# Mutating a nanobody against a bacterial SnoaL-like protein

The starting design is a nanobody whose three binding loops, CDR1 to CDR3, sit against the strands, loops and a helical patch of a bacterial SnoaL-like domain-containing protein. All structures and binding outcomes here are computed rather than measured.

Target: MLTQEAIKELAIDWYKKLDVHVPMVEVLPLLADAELEMVFPEATVYGYAGFEGWFQRVIRIFFDEVHTVKSVESEISGDKATVKVVVQWEASVWNAPEPFSKRIKCDAFQTWEVKLNDAGKVIISKYIVDGLEYHEGSATL

Starting design: QVQLVESGGGLVQAGGSLRLSCAASGFNKISISPYWYRQAPGKEREWVAAIRFSGGSTEYADSVKGRFTISRDNAKNTVYLQMNSLKPEDTAVYYCYVRTMFVYWGQGTQVTVSA

Here is the predicted structure of the unmutated complex.
């Protein structure tokens, strides 16, 4: 059932999975495939294949990730919703052979479209990173 | 393919003005958060100006505050740096910089301010 609570649970589950770098098989059930569109600042990617490319790149660069959900605001219309997410993202980056890693911290502003799939589960069909706002004190990469 | 290309640099006498442009191609417009940096010979690259994503506010290094203005034209996906009251110490290569979860630098444009 598509509810505010189910959408909030999806957001929390999504970011927990991103934080711990789960295998693809564990994150794909949260995503549409044929209709998935993900809009990042430098590229738009499609489907599971597009997501995998983005995911594999991110997890090879960033570690010790922490997403803290600040807000999830949704507008539900039937079995679909438009969702506005604000999430704080922290991560570390190591540029070998530097002796220390760097820590980054920003707020990410995102717009999602979600829907119920045939099994009645909430899935993401559109994922837009609207922007990032880096906190003072975040490392400059 | 994303790309940042600066233009508008040149030689100018102290007290003069220049306007730098940075064409940002390949980026989705709604996500760009632009900065200007500069690097004088023998010195480290230093931050000059930025537009914040949230609220669209502008920020400046103390050394240029009141003299430089950063702006952008989202329709053209272009960032500007208006530089007024130029001083010899402003002589540097000026770089456009865009930060997403990754970092992108332009190739730079030379600004030379003669006494």
């Amino acid at each position: 059932m598509l509810t505010q609570e189910a959408i909030k649970e999806l957001a929390i589950d999504w970011y927990k999975k991103l934080d711990v770098h789960v295998p693809m098989v564990e994150v794909l059930p949260l995503l549409a495939d044929a209709e998935l569109e993900m809009v990042f600042p430098e590229a738009t990617v499609y489907g599971y294949a597009g997501f995998e490319g983005w995911f594999q790149r991110v997890i090879r660069i960033f570690f010790d990730e922490v997403h803290t959900v600040k807000s999830v605001e949704s507008e539900i219309s039937g079995d679909k919703a438009t969702v506005k997410v604000v999430v704080q993202w922290e991560a570390s980056v190591w540029n070998a052979p530097e002796p220390f890693s760097k820590r980054i911290k920003c707020d990410a502003f995102q717009t999602w479209e979600v829907k119920l799939n045939d099994a009645g589960k909430v899935i993401i069909s559109k994922y837009i990173v609207d922007g990032l706002e880096y906190h003072e004190g975040s490392a400059t990469l | 393919q994303v790309q940042l290309v600066e233009s508008g640099g040149g030689l100018v006498q102290a007290g003069g003005s220049l306007r730098l442009s940075c064409a940002a191609s390949g980026f989705n417009k709604i996500s760009i958060s632009p900065y200007w940096y500069r690097q004088a010979p023998g010195k480290e690259r230093e931050w000059v100006a930025a537009i914040r994503f949230s609220g669209g506010s502008t920020e400046y290094a103390d050394s240029v505050k009141g003299r430089f203005t950063i702006s952008r034209d989202n329709a053209k996906n272009t960032v500007y740096l208006q530089m007024n009251s130029l001083k010899p110490e402003d002589t540097a290569v000026y770089y456009c910089y865009v930060r997403t979860m990754f970092v992108y630098w332009g190739q730079g444009t030379q600004v030379t301010v003669s006494a």

In CDR1, Asn28 hydrogen-bonds to the target backbone at Phe40 and Pro41. In CDR2, Phe53 lies over the target's Phe109, Asp130 and Gly131, while Arg52 forms a salt bridge with its Glu133. In CDR3, Arg99 reaches the target's C-terminal stretch, Met101 and Phe102 meet a largely hydrophobic patch around its Phe62, and Thr100 and Tyr104 hydrogen-bond to its Glu42.

Each step mutates the working design, meaning the best nanobody so far.

## Step 1: isoleucine in place of Phe27, arginine in place of Tyr104

Together these mutations are predicted to weaken binding greatly, and neither is kept. Arg104 trades the tyrosine's hydrogen bond and packing with target Glu42 for a salt bridge, Ile27 no longer grazes that glutamate, and binder Phe102 leaves target Arg57. A charge pair may be a poor substitute for aromatic rings around Glu42.

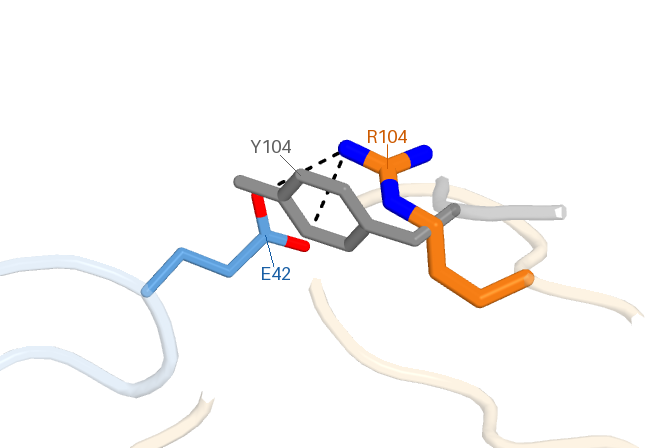
Arginine (orange) in place of Tyr104 (gray), with the target's Glu42 in blue. Here and below, any dashes link polar atoms that lie close in one sampled model; some don't hold up in repeat predictions, and the text doesn't count them.

## Step 2: aspartate in place of Gly26, arginine in place of Ser54, valine in place of Arg99

This set is computed to be highly unfavorable and is dropped. The variant cannot be placed reliably, so its contacts are unknown. Valine probably cannot reproduce Arg99's hydrogen bond to the target's Ala139 backbone, and Asp26 could put a like charge near target Glu42, but neither effect is isolated.

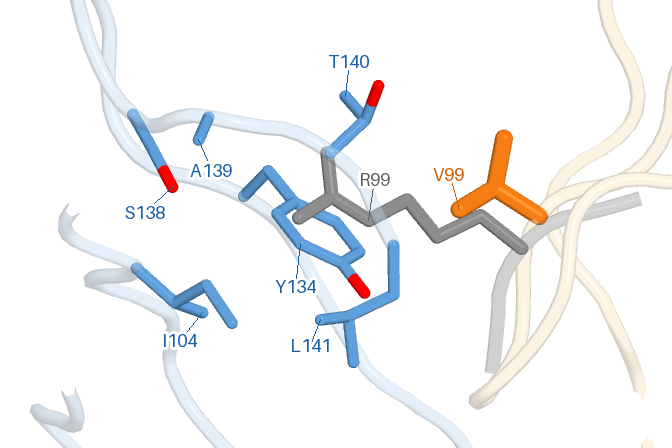
Valine in place of Arg99, with target Tyr134, Ala139 and Leu141.

## Step 3: phenylalanine in place of Ile30, glutamate in place of Arg99

The pair is predicted to impair binding severely, so the working design stands. Phe30, like the isoleucine, only brushes the target. Glu99 still rests on target Tyr134 but loses Leu141 and the bond to Ala139, consistent with a carboxylate's inability to donate a hydrogen bond to a backbone carbonyl. Binder Phe102 also loses target Phe62, although Met101 gains the target's Trp54.

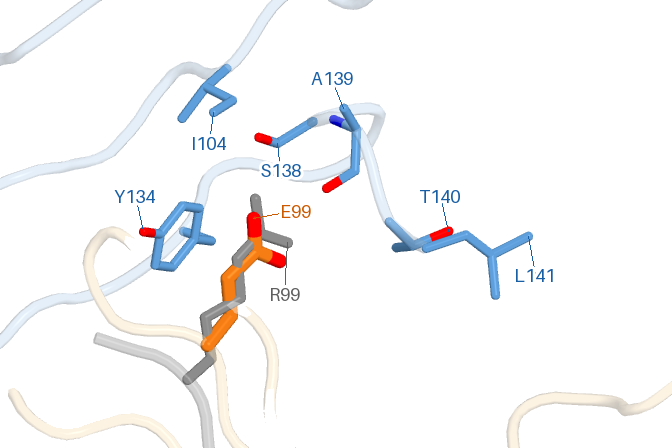
Glutamate in place of Arg99, with target Tyr134, Ala139 and Leu141.

## Step 4: threonine in place of Asn28, lysine in place of Ser31

Predicted binding is essentially unchanged, and the mutations are not carried forward. Thr28 preserves the asparagine's hydrogen bonds to the target backbone, adds one at Pro41 and touches Ala43. Lys31 gives up the serine's contact with target Pro41 and its bond to Val129. Gains and losses in CDR1 may cancel.

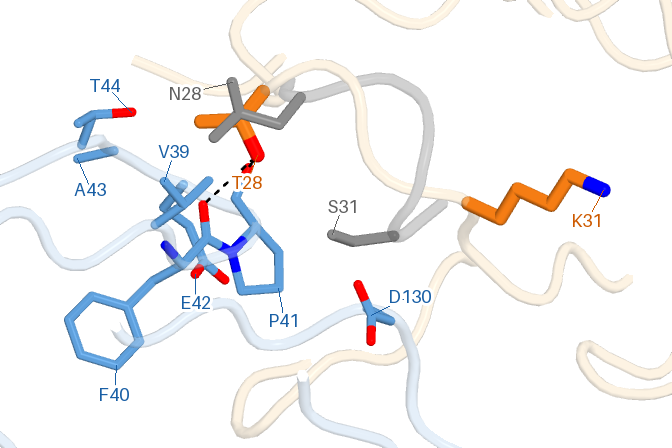
Threonine in place of Asn28 and lysine in place of Ser31, with target Val39 through Thr44 and Asp130.

## Step 5: tyrosine in place of Ser33, serine in place of Phe102

Binding is predicted to weaken sharply, and both mutations are discarded. No dependable arrangement of the complex emerges. Serine is probably too small and polar to cover the target's Arg57, Ile61 and Phe62 as the ring does, though Tyr33 might also crowd target Leu132.

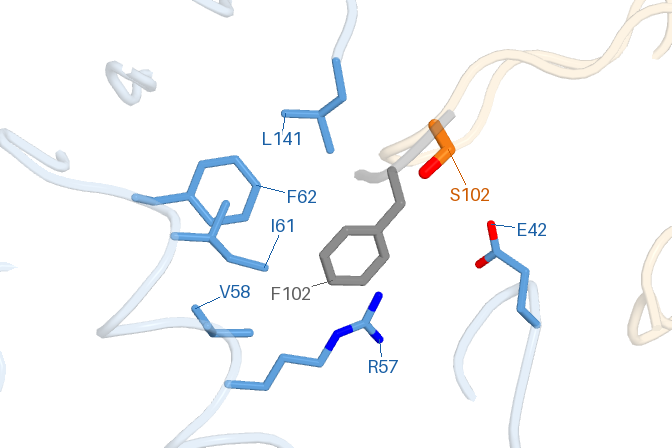
Serine in place of Phe102, with target Arg57, Ile61 and Phe62.

## Step 6: tryptophan in place of Phe53, arginine in place of Ser54

These mutations are predicted to improve binding, and both enter the working design. Trp53 retains the contacts with target Phe109, Asp130 and Gly131 and also lies against Glu133. Arg54 reaches Phe109 and forms a salt bridge with Glu133, while the backbone hydrogen bonds from both CDR2 positions to that glutamate disappear. A broader ring and a positive charge plausibly suit this aromatic and acidic surface, though their contributions cannot be separated here.

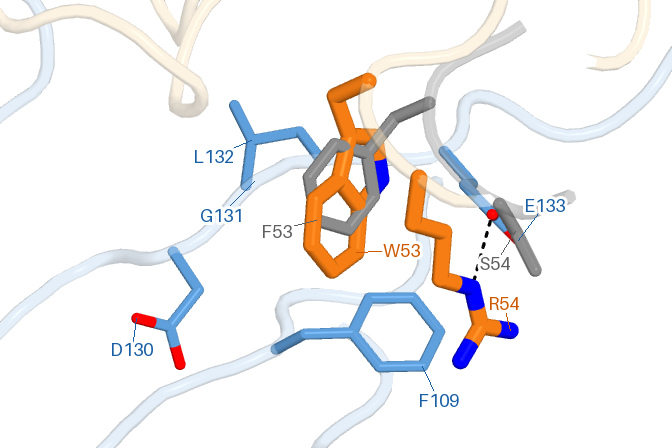
Tryptophan in place of Phe53 and arginine in place of Ser54, with target Phe109 and Asp130 through Glu133.

## Step 7: asparagine in place of Ile30, leucine in place of Ser31, serine in place of Arg54

The combination is computed to be unfavorable and is set aside. Returning to Ser54 removes the packing on target Phe109 and the salt bridge with Glu133, a likely cost. In CDR1, Leu31 brings a nonpolar side chain against the target's charged Asp130, while position 30 stays peripheral.

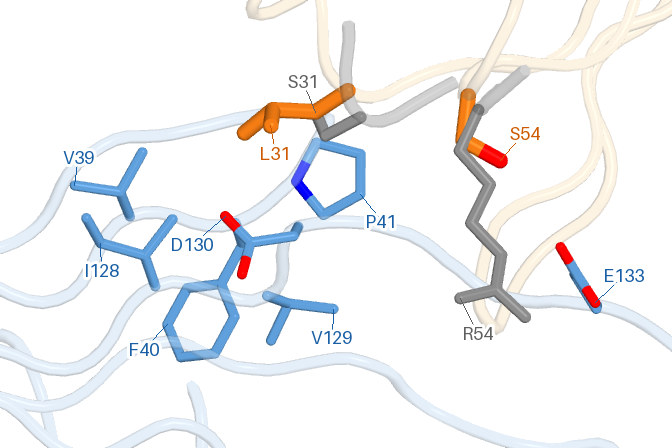
Leucine in place of Ser31 and serine in place of Arg54, with target Pro41, Asp130 and Glu133.

## Step 8: aspartate in place of Gly55

This mutation is computed to be about neutral and is not adopted. Neither residue holds a lasting contact with the target from this CDR2 position, which may explain the indifference, although neighboring Arg54 gains packing against target Glu133.

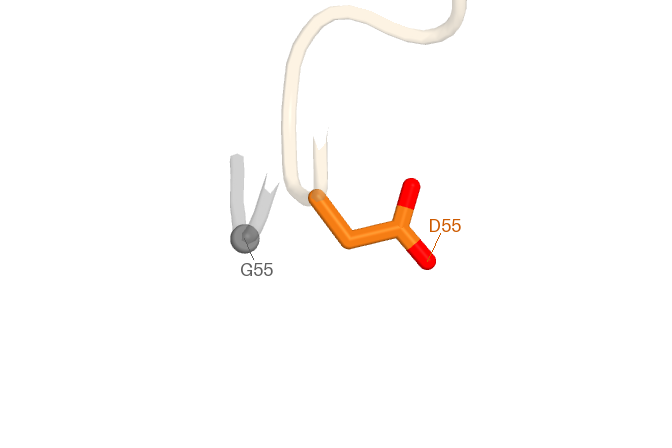
Aspartate in place of Gly55, with no target residue near enough to show.

## Step 9: asparagine in place of Ile30, leucine in place of Ser31, serine in place of Val103

The three are predicted to impair binding, leaving the working design as it is. Asn30 makes no lasting contact, while Leu31 spreads from target Pro41 onto Val39, Ile128 and Asp130. Ser103 exchanges packing on target Leu141 for hydrogen bonds to its backbone. Elsewhere, binder Arg54 loses its salt bridge, and Phe27 and Phe102 come off target Glu42, so the new contacts may disturb the wider fit.

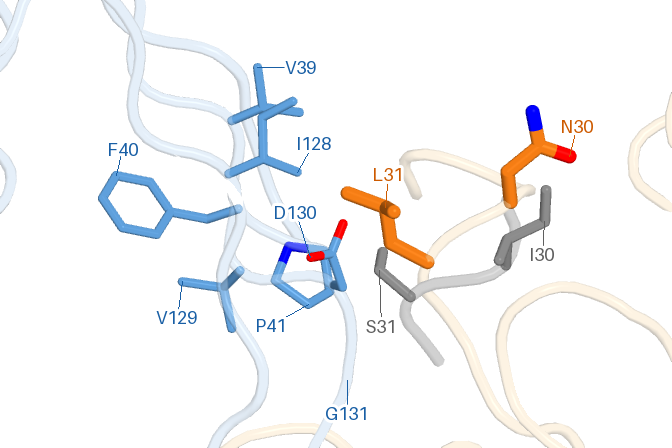
Leucine in place of Ser31 and asparagine in place of Ile30, with target Val39, Pro41, Ile128 and Asp130.

## Step 10: glycine in place of Asn28, methionine in place of Phe102

This pair is predicted to weaken binding greatly and is not kept. The variant's position on the target is uncertain. Glycine removes the side chain that fits along target Val39 to Pro41, and flexible methionine may cover the helical patch less well than a flat ring. Either could be responsible.

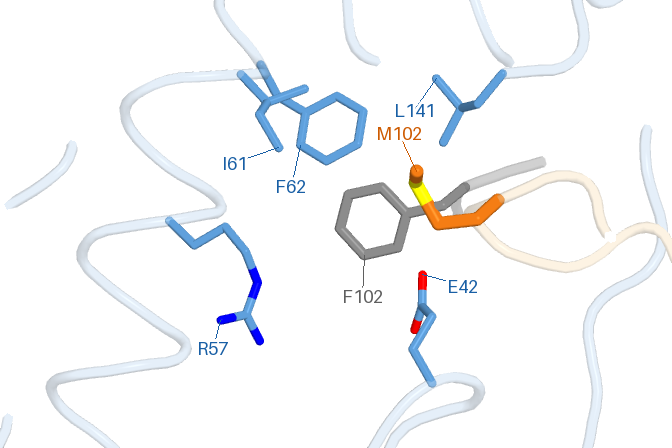
Methionine in place of Phe102, with target Glu42, Arg57, Ile61 and Phe62.

## Step 11: asparagine in place of Ile30

Alone, this mutation is predicted to strengthen binding, and it joins the working design. Its own contacts do not explain why, since both residues merely skim target Asp130. Elsewhere, Trp53 gains a hydrogen bond to target Glu133, and Thr100 packs against target Glu42. The result suggests that the losses in steps 7 and 9 come from the accompanying mutations, with Leu31 the shared suspect.

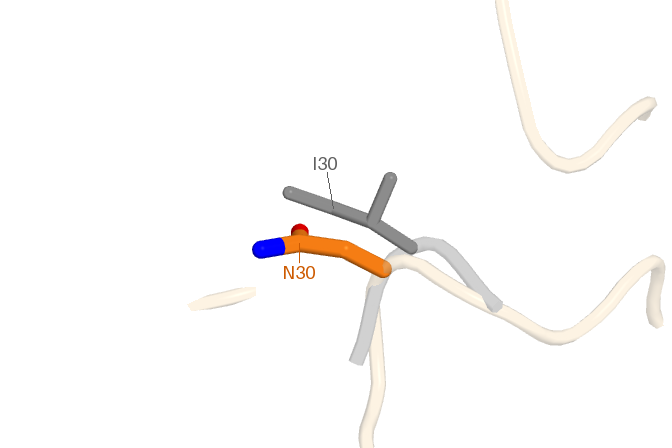
Asparagine in place of Ile30, with no target residue close enough to draw.

## Step 12: serine in place of Gly26, isoleucine in place of Phe102, glutamate in place of Val103

These changes are computed to be strongly unfavorable and are dropped. Phe102 spans the target's Glu42, Trp54, Arg57, Ile61 and Phe62, whereas Ile102 scarcely reaches Phe62. Ser26 stays marginal, and Glu103 adds contact with target Thr140 and a bond to the Leu141 backbone. The lost ring is the likeliest cause, suggesting that hydrophobicity alone is insufficient at position 102.

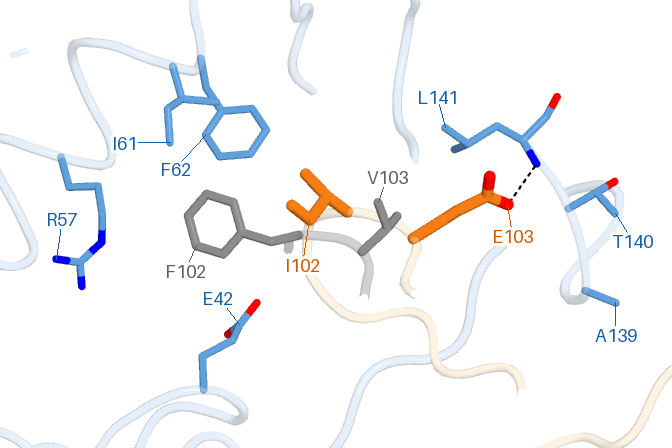
Isoleucine in place of Phe102 and glutamate in place of Val103, with target Arg57, Ile61, Phe62 and Leu141.

## Step 13: methionine in place of Lys29, alanine in place of Ser31, phenylalanine in place of Tyr104

Binding is predicted to improve, and all three mutations are carried forward. Position 29 has no stable target contact before or after. Ala31 keeps target Pro41 but leaves Asp130, Phe104 rests on target Glu42 without the tyrosine's hydrogen bond, and binder Arg99 loses target Leu141. These contacts do not account for the gain, but they suggest that the hydroxyls at positions 31 and 104 are dispensable.

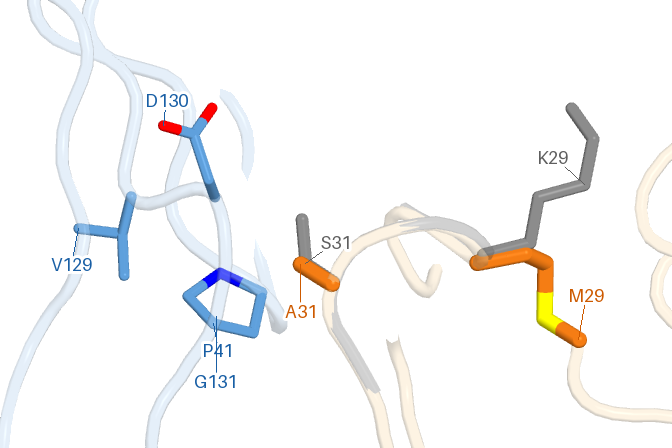
Alanine in place of Ser31 and methionine in place of Lys29, with target Pro41 and Val129 through Gly131.

## Step 14: tyrosine in place of Arg54, leucine in place of Arg99, valine in place of Phe102

The set is predicted to impair binding heavily and is discarded. With no trustworthy model of this complex, only the old contacts offer clues. Tyrosine cannot form the salt bridge to target Glu133, leucine's side chain cannot bond to target Ala139, and valine is probably too short to span the helical patch.

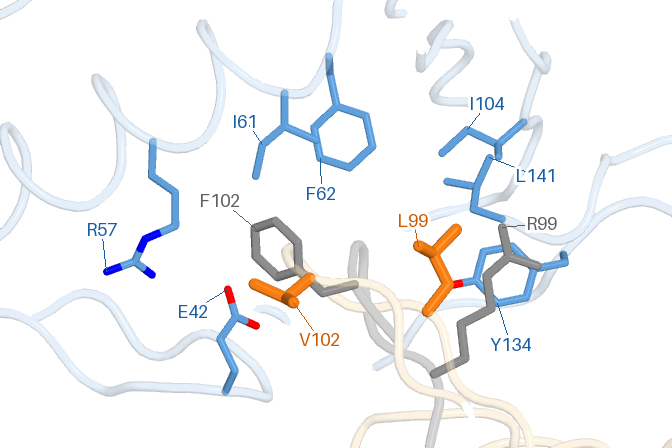
Leucine in place of Arg99 and valine in place of Phe102, with target Arg57, Ile61, Phe62 and Tyr134.

## Step 15: glycine in place of Arg99

This single mutation is computed to be highly unfavorable, so Arg99 stays. Glycine loses the hydrogen bond to the target's Ala139 backbone and nearly all contact with its Tyr134, and it may also loosen CDR3. This isolates the arginine's importance and makes its loss a plausible contributor in steps 2, 3 and 14.

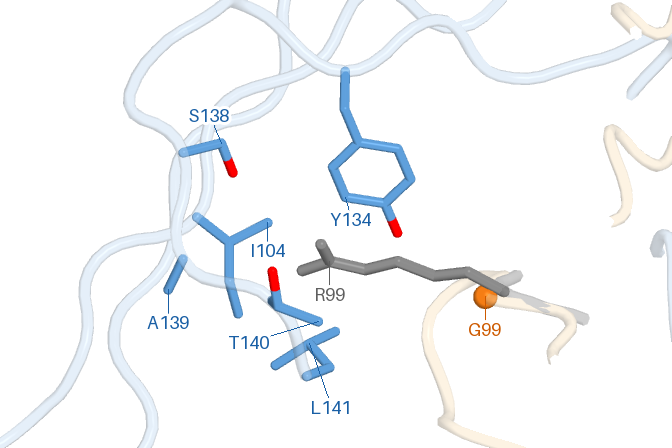
Glycine in place of Arg99, with target Tyr134 and Ser138 through Leu141.

## Step 16: tyrosine in place of Phe27, glycine in place of Ala31, arginine in place of Phe102

Together these are predicted to weaken binding drastically, and none is retained. The variant has no well-defined placement. Arg102 would bring a charge to the target's nonpolar Ile61 and Phe62, Gly31 would remove the methyl group beside its Pro41, and Tyr27 would add a hydroxyl near its Glu42. Their separate effects are unknown.

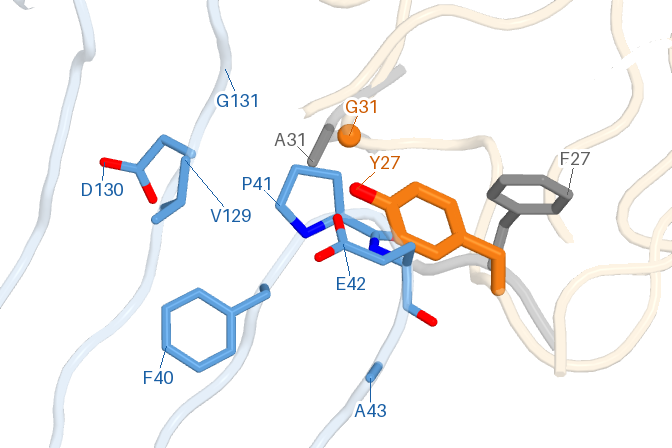
Glycine in place of Ala31 and tyrosine in place of Phe27, overlaid on the earlier design's pose, with target Pro41, Glu42 and Asp130.

## Step 17: arginine in place of Trp53

The mutation is predicted to impair binding, and Trp53 remains. Arg53 forms a salt bridge with target Glu133 but loses Phe109, while binder Arg54 loses both its Phe109 contact and its own salt bridge. The adjacent arginines may compete for one glutamate while leaving the aromatic surface uncovered.

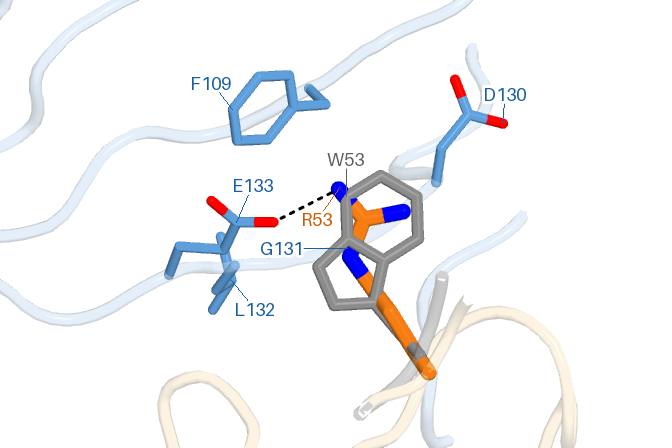
Arginine in place of Trp53, with target Phe109 and Asp130 through Glu133.

## The final design

The best design is the working design from step 13, carrying Met29, Asn30, Ala31, Trp53, Arg54 and Phe104. It is predicted to bind far better than the starting design, and its interface is modelled with confidence.

Final design: QVQLVESGGGLVQAGGSLRLSCAASGFNMNAISPYWYRQAPGKEREWVAAIRWRGGSTEYADSVKGRFTISRDNAKNTVYLQMNSLKPEDTAVYYCYVRTMFVFWGQGTQVTVSA

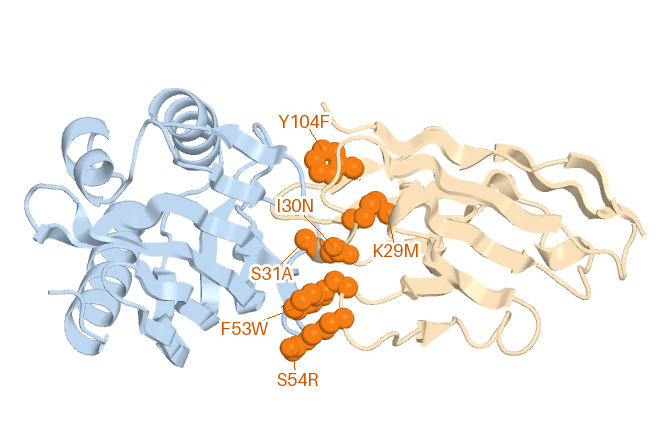
The final complex, with the target in pale blue, the binder in pale orange and side chains that differ from the start as orange spheres.

## What this target wants from a binder

In CDR3, the predictions favor arginine at position 99, long enough to lie on target Tyr134 and donate a hydrogen bond to the Ala139 backbone. They also favor phenylalanine at 102 against the helical patch, although every replacement there comes with other mutations. Binder Thr100 and Met101 contribute contacts but are never varied.

In CDR2, the favored pairing is a large aromatic at 53 and arginine at 54, covering target Phe109 and engaging Glu133. Around the target's Pro41 and Glu42, the predictions favor a compact hydrogen-bonding residue at binder position 28, a small one at 31, and rings at 27 and 104. At the rim, asparagine is preferred to isoleucine at 30.

The predictions argue against shortening Arg99 or reversing its charge, removing the ring at 102, exchanging Trp53 for another positive charge and, less certainly, placing leucine at 31. In these models, a new salt bridge does not make up for lost aromatic packing.